# Fitting a nanobody to an OsmC family peroxiredoxin

How does a binder grip a surface made largely of charged and polar side chains? This site on an OsmC family peroxiredoxin from Chloroflexota spreads acids, histidines and an arginine across strands and loops, with a few nonpolar residues among them. Water already serves polar groups well, so a binder that covers them must offer something in return.

Target sequence: MVLHIIDEQHVRLELDHEDGLAVDGSPFGPLQMLAASLALCTASVMEDYATTAQFHLHNLAIDLTWDYAEQPYRVGQMRMQLEIGPEVPASRQKALLRAAEHQCTVHNTLTNATQIHTTMEVVGAEQA

Starting nanobody: QVQLVESGGGLVQAGGSLRLSCAASGFIKLILSAWWYRQAPGKEREWVAAIYALSGRTWYADSVKGRFTISRDNAKNTVYLQMNSLKPEDTAVYYCNVKLLLRSGSLERYWGQGTQVTVSA

Structure prediction before any mutation:
Amino acid sequence: MVLHIIDEQHVRLELDHEDGLAVDGSPFGPLQMLAASLALCTASVMEDYATTAQFHLHNLAIDLTWDYAEQPYRVGQMRMQLEIGPEVPASRQKALLRAAEHQCTVHNTLTNATQIHTTMEVVGAEQA
Amino acid sequence: QVQLVESGGGLVQAGGSLRLSCAASGFIKLILSAWWYRQAPGKEREWVAAIYALSGRTWYADSVKGRFTISRDNAKNTVYLQMNSLKPEDTAVYYCNVKLLLRSGSLERYWGQGTQVTVSA
Repeated sequence: MVLHIIDEQHVRLELDHEDGLAVDGSPFGPLQMLAASLALCTASVMEDYATTAQFHLHNLAIDLTWDYAEQPYRVGQMRMQLEIGPEVPASRQKALLRAAEHQCTVHNTLTNATQIHTTMEVVGAEQA
Repeated sequence: QVQLVESGGGLVQAGGSLRLSCAASGFIKLILSAWWYRQAPGKEREWVAAIYALSGRTWYADSVKGRFTISRDNAKNTVYLQMNSLKPEDTAVYYCNVKLLLRSGSLERYWGQGTQVTVSA
């Protein structure tokens, strides 16, 4: 897959049937990585659905844009636009979208509260 | 404030060639993807070819593979369809469909008005 960094708040993922992820452009920082993980998870779920429904997904592109919110400063909204090719049967398109929305672990993680626990260790500060 | 202008259609004898153009103008930043469709009289519209403008990746319907080539010029916001070895069965109205990133930041899809291609025996 290829991830294009369109700007700081816009990434585009394109399915090219190559192994792994190639990144085109900059910056590829923490927020672009967060958006990329959502796009990759969505693409993977859509490919899994296509396999189960016995068609091959030749063409997939995902545009992901976002806006910030305050208090605290964070990503407040993400917008994902899916582009599929004519190989997707018309009868399967709604189910493909439902799979993309409901079966993606990253999507579910972002839309539900996640507890984060942090600890800190200072190494080399004492006698070994 | 977006305009799509299709051109390059016409009448050609079997075995001939035509080059269709689809030029986007107005308040646009770039083309993200482009598609060519065609519709013959009494038939359903069918897709022909597609390109992802950023990567240059292309793909084709089986009926045109090896004869048609889709390409783009990103600097001109223009997509092309080079049609070679034309057959009477290629006679149709050809439409481009483009996905644009507008200068507003919006992602929008536009259809062209269509251009007639007629291939005589």

Numbering runs sequentially along each chain rather than following an antibody scheme. Every structure and outcome here is a computed prediction, not a measurement. Each design is built on, and compared with, the best so far: the incumbent.

## 1. Y52E

Problem: Does Y52E improve predicted binding, or is it a liability?

Solution: It is a large liability. In CDR2, the binder's Y52 lies against the target's E14 and A61 and hydrogen-bonds to the L60 backbone. With glutamate, no reliable pose emerges. Losing the ring and placing an acid beside E14 probably both hurt.

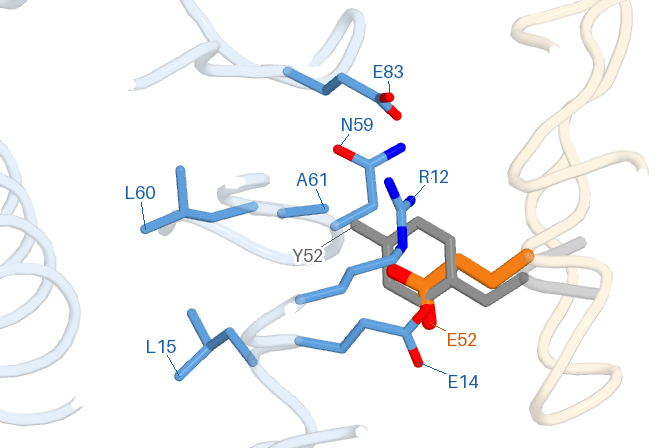
Y52E near target E14, L60 and A61, with the old side chain gray, the new one orange and target residues blue. Here and below, any dashes link polar atoms that lie close in one sampled model; the description keeps to bonds found in a majority of the models.

## 2. L54F

Problem: Is predicted binding gained or reduced with L54F?

Solution: Sharply reduced. L54 in CDR2 rests against the target's H4, whereas the phenylalanine design cannot be placed with confidence. Both side chains are hydrophobic, so size or shape may be the difficulty.

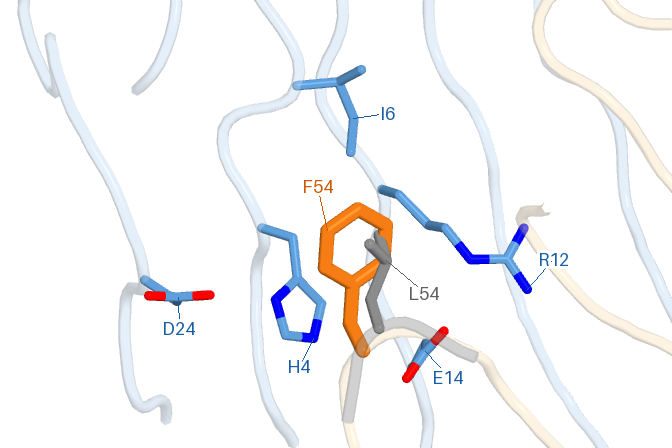
L54F beside target H4 and I6.

## 3. G105R

Problem: Suppose we can afford only changes expected to improve binding. Does G105R qualify?

Solution: It qualifies; predicted binding goes up. G105 in CDR3 has no steady partner. Arginine forms a salt bridge with the target's D7, lies against Q9 and hydrogen-bonds to its backbone. This new reach apparently outweighs a lost contact between binder W35 and target E83. The design becomes the incumbent.

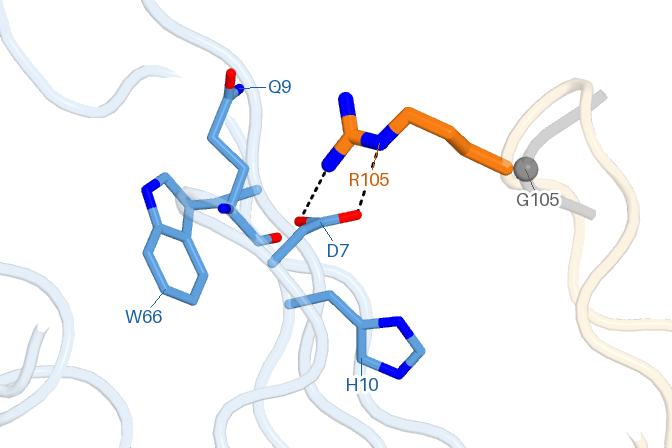
G105R with target D7 and Q9.

## 4. R57H

Problem: Does R57H help modelled binding, or hinder it?

Solution: Neither; it is about neutral. R57 in CDR2 touches the target's D16 and hydrogen-bonds to H17 and the backbones of L15 and H58. Histidine keeps the D16 contact and hydrogen-bonds there instead, which may be a fair exchange. The incumbent keeps R57.

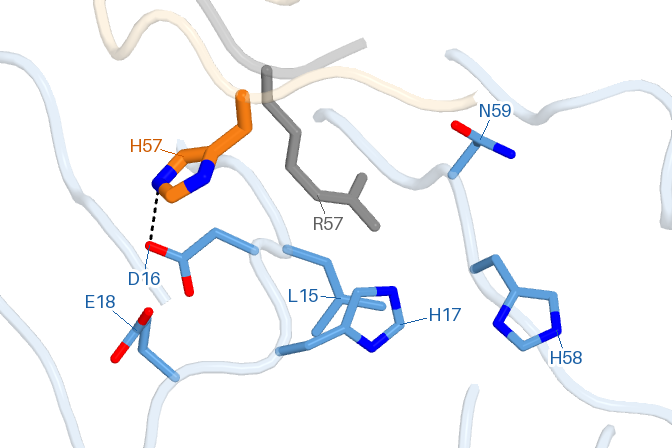
R57H among target L15, D16, H17 and H58.

## 5. L32I, Y52E and L54K

Problem: Do we gain or lose predicted binding with L32I, Y52E and L54K together?

Solution: We lose a great deal. In the incumbent, L32 in CDR1 meets the target's R12, Y52 meets E14 and A61, and L54 meets H4. The new design has no dependable pose. Y52E, already harmful alone, could be enough, so we cannot judge its companions.

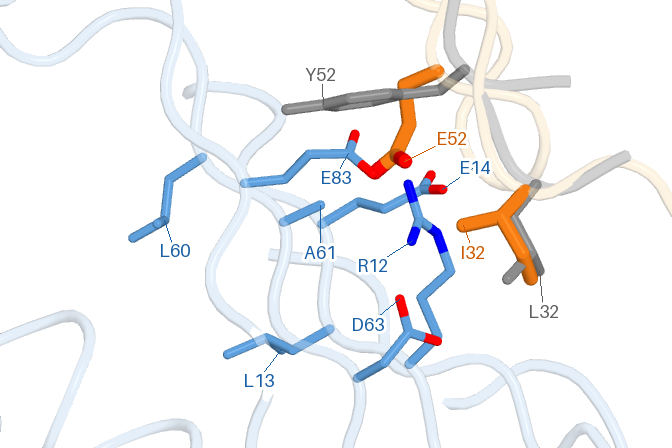
Y52E and L32I laid onto the earlier design's pose, near target R12, E14 and A61.

## 6. L107F

Problem: If our budget covers only predicted improvements, does L107F make the cut?

Solution: It does not; computed binding falls steeply. L107 in CDR3 nestles among the target's H10, D63 and Q81. Phenylalanine leaves the docking uncertain, perhaps because a rigid ring cannot fit between those neighbours.

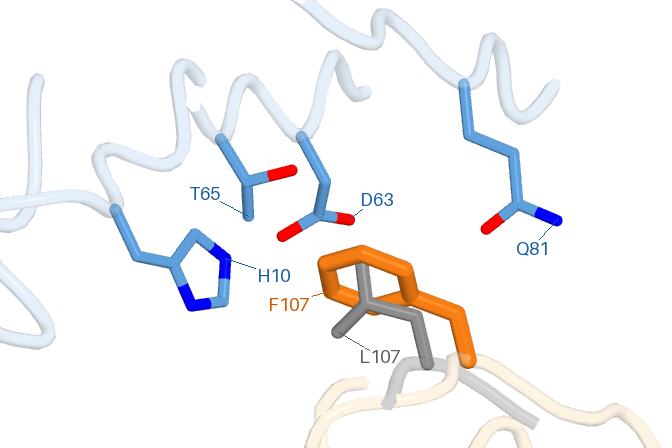
L107F among target H10, D63, T65 and Q81.

## 7. L32G

Problem: Is L32G an asset to predicted binding, or a liability?

Solution: A severe liability. The binder's L32 leans on the target's R12, and with glycine no convincing complex forms. Arginine has a hydrocarbon stem that a nonpolar neighbour can cover. Glycine offers no such cover and may also loosen CDR1.

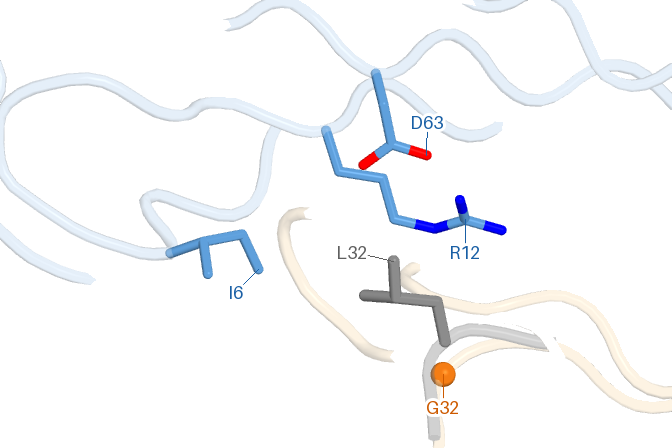
L32G laid onto the earlier design's pose, beside target I6 and R12.

## 8. L32K, S55Y and W59H

Problem: Is modelled binding gained or reduced with L32K, S55Y and W59H?

Solution: Greatly reduced. The changes replace L32 against the target's R12 and, in CDR2, S55 hydrogen-bonded to target E14 and W59 against target N59. No trustworthy pose remains. Repulsion between lysine and R12 is plausible, but the effects cannot be separated.

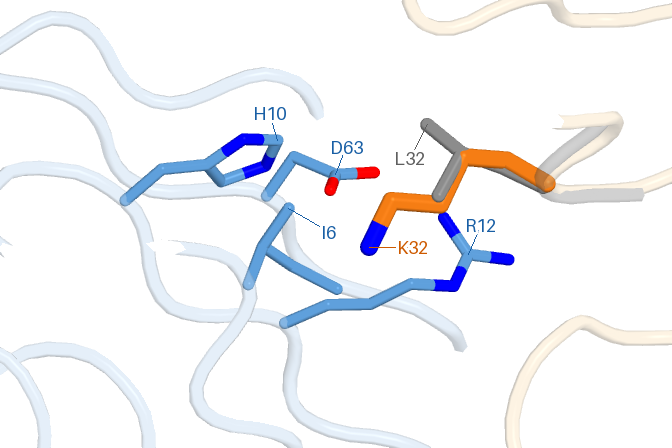
L32K laid onto the earlier design's pose, near target H10 and R12.

## 9. Y52W, W59F and L101R

Problem: We pay only for expected gains. Do Y52W, W59F and L101R together qualify?

Solution: They do; predicted binding rises greatly. The binder's W52 keeps tyrosine's contacts with target E14 and A61, spreads over L15, N59 and L60, and hydrogen-bonds to E83 instead of the backbone. F59, like the tryptophan before it, touches target N59.

In CDR3, L101 simply rests on the target's H10; arginine adds a hydrogen bond there and a salt bridge to D7. Binder L32 also gains target H10, while R105 loses its bond to the Q9 backbone. The broader ring and complementary charge may both help, though this design isolates neither. All three changes join the incumbent.

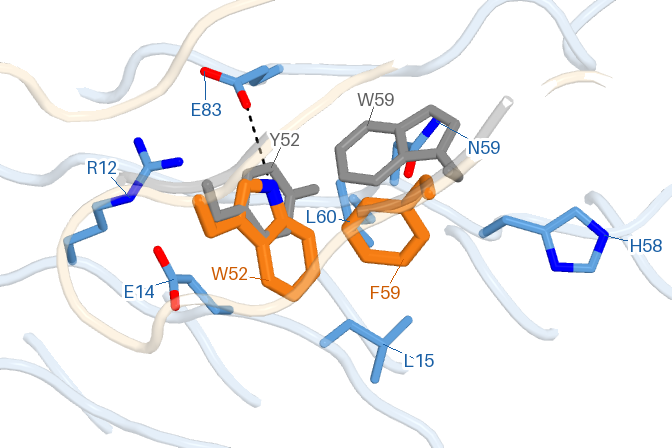
Y52W and W59F with target E14, N59, L60 and E83.

## 10. L54R, R101Q and L107V

Problem: Do L54R, R101Q and L107V improve computed binding, or harm it?

Solution: They harm it badly. The incumbent's L54 touches target H4, R101 pairs with D7, and L107 sits among H10, D63, T65 and Q81. The new design finds no secure placement. Added charge at 54, lost charge at 101 and shorter reach at 107 are all suspects.

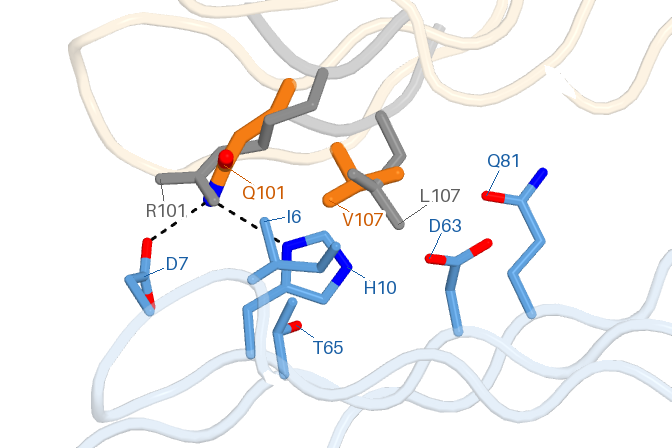
L107V and R101Q near target D7, H10, D63 and Q81.

## 11. L32I

Problem: Is predicted binding gained or reduced with L32I alone?

Solution: Gained. Isoleucine keeps leucine's contacts with the target's H10 and R12 and also reaches I6, so branching nearer the backbone seems to fit better. Elsewhere, binder R57 gains a hydrogen bond to target N59, and W52 loses touch with L15. L32I enters the incumbent. Recall design 5: a poor combination does not condemn each of its members.

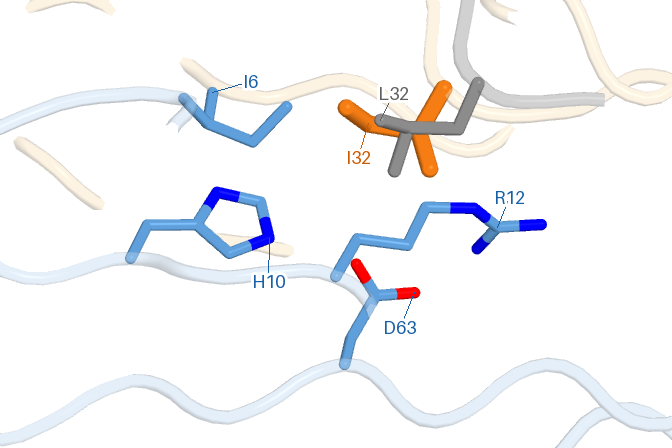
L32I against target I6, H10 and R12.

## 12. R101H

Problem: With funds only for predicted improvements, do we take R101H?

Solution: No; expected binding drops sharply. Histidine keeps arginine's contacts with the target's H10, but the D7 salt bridge becomes a hydrogen bond. Binder I32 also loses target I6, and W35 and W52 lose E83, although W52 regains L15. Shorter and mostly neutral, histidine is probably a poorer partner for the acid.

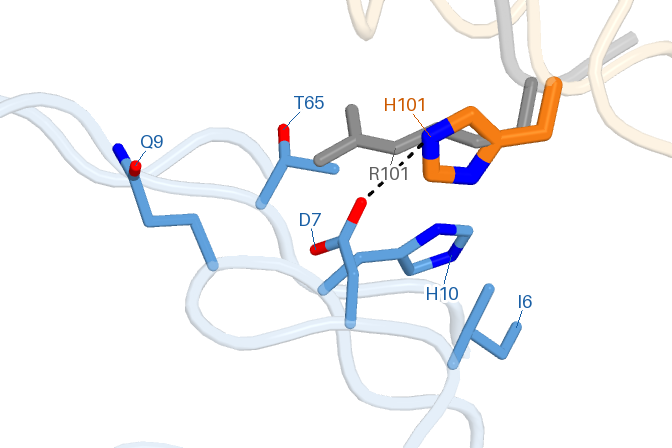
R101H facing target D7 and H10.

## 13. K29S

Problem: Does K29S improve modelled binding, or is it a liability?

Solution: It is a liability. K29 in CDR1 forms a salt bridge with the target's D7 and a hydrogen bond to the I6 backbone. Serine holds no lasting contact, presumably lacking both reach and charge. Binder W35 and W52 again let go of target E83, and R57 loses its bond to N59.

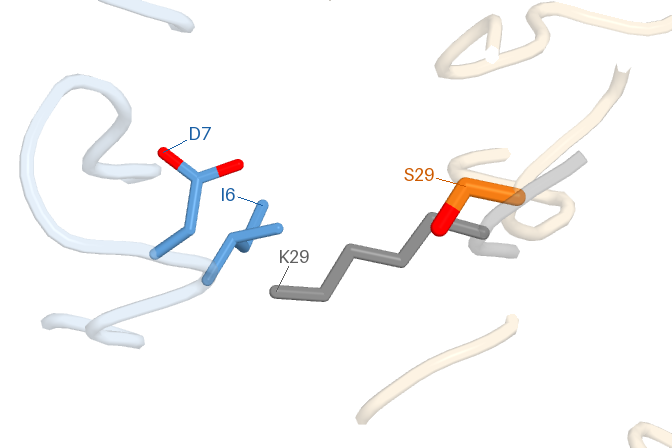
K29S beside target I6 and D7.

## 14. W35Y

Problem: Does predicted binding rise or fall with W35Y?

Solution: It falls. W35 in CDR1 lies against the target's E83, and tyrosine substitutes a hydrogen bond to the same residue. That bond must compete with water and may be worth less than the larger ring's contact.

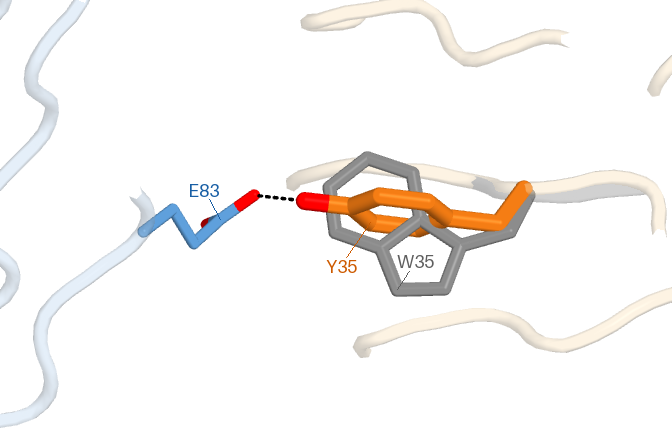
W35Y next to target E83.

## 15. R105Y

Problem: Only an expected gain earns a place. Does R105Y earn one?

Solution: It does not; predicted binding is essentially flat. The binder's R105 now touches and hydrogen-bonds to target Q9. Tyrosine touches E8 and Q9 and bonds to E8, while binder K29 loses its bond to the I6 backbone. Charge at 105 seems dispensable here, perhaps because K29 and R101 already serve D7. R105 stays.

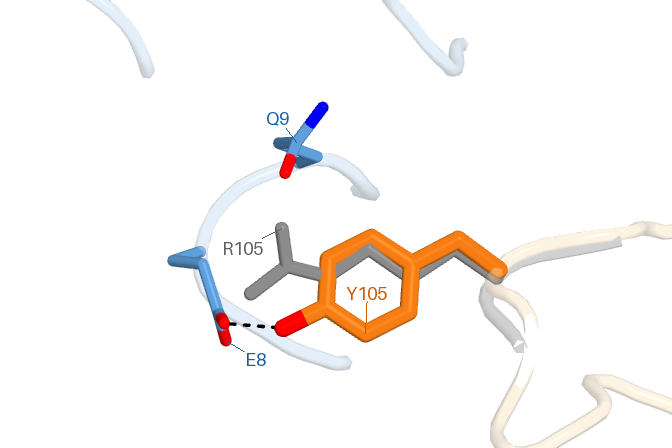
R105Y alongside target E8 and Q9.

## 16. S33A, W52R and L54M

Problem: Do S33A, W52R and L54M strengthen predicted binding, or weaken it?

Solution: They weaken it greatly. In CDR1, alanine gives up serine's hydrogen bond to target E83 and only grazes the surface. R52 keeps contact with target E14 and bonds to the L15 and L60 backbones, but loses the E83 bond and brings positive charge near R12. M54 preserves leucine's contacts with H4 and I6. Binder S55 loses its bond to E14, and binder R109 its salt bridge to E83. Repulsion and a deserted E83 are likely costs, though we cannot assign them to one change.

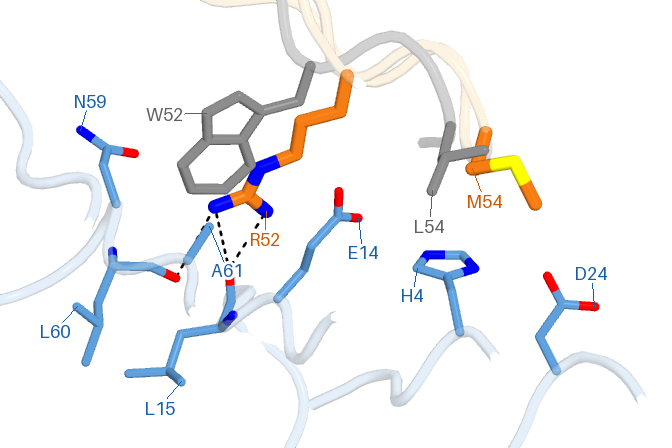
W52R and L54M near target H4, E14, L15 and L60.

## 17. R101L

Problem: Is computed binding gained or reduced with R101L?

Solution: Much reduced. Leucine still touches the target's H10 but loses the hydrogen bond and the D7 salt bridge. Binder K29 loses target I6 and D7, and I32 loses I6. R105 picks up D7, evidently without making up the loss. This reversal isolates position 101 and suggests that arginine contributes to the gain in design 9.

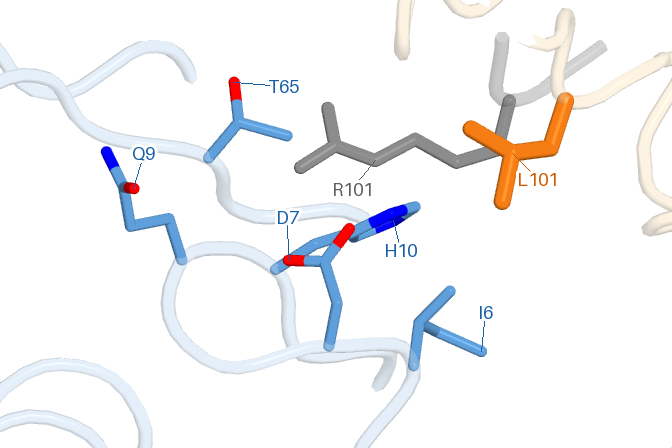
R101L with target I6, D7 and H10.

## What the target wants

The best design overall is design 11, carrying L32I, Y52W, W59F, L101R and G105R. Its predicted binding is far better than the starting nanobody's, and its interface is modelled with confidence.

Final sequence: QVQLVESGGGLVQAGGSLRLSCAASGFIKLIISAWWYRQAPGKEREWVAAIWALSGRTFYADSVKGRFTISRDNAKNTVYLQMNSLKPEDTAVYYCNVKLRLRSRSLERYWGQGTQVTVSA

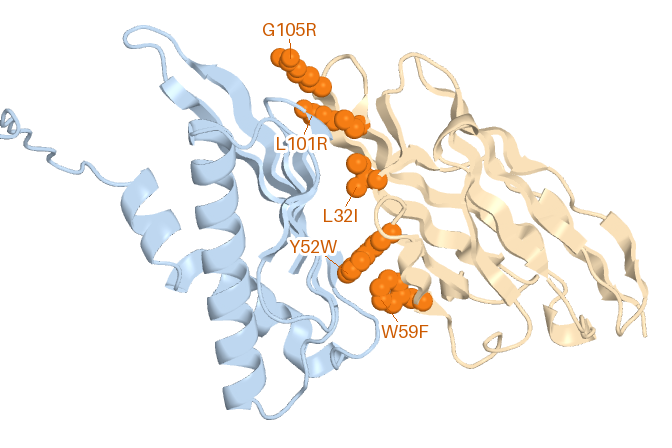
The whole final complex, with the target pale blue, the binder pale orange and side chains that differ from the start as orange spheres.

The predictions favor long, positive side chains at binder positions 29 and 101, facing the target's D7. They favor aliphatic residues of particular shapes along the strands: isoleucine at 32 against I6, H10 and R12, and leucines at 54 and 107. They also favor tryptophan at 35 and an aromatic ring at 52, although W52 and F59 are tested only in combination. Binder S33, K99 and R109 supply polar partners for target E83, with their individual worth untested.

There is more freedom at 57, where arginine and histidine fare alike, and at 105, where arginine and tyrosine do. The predictions disfavor an acid at 52, phenylalanine at 54 or 107, glycine at 32, tyrosine at 35, and shorter, uncharged residues at 29 or 101.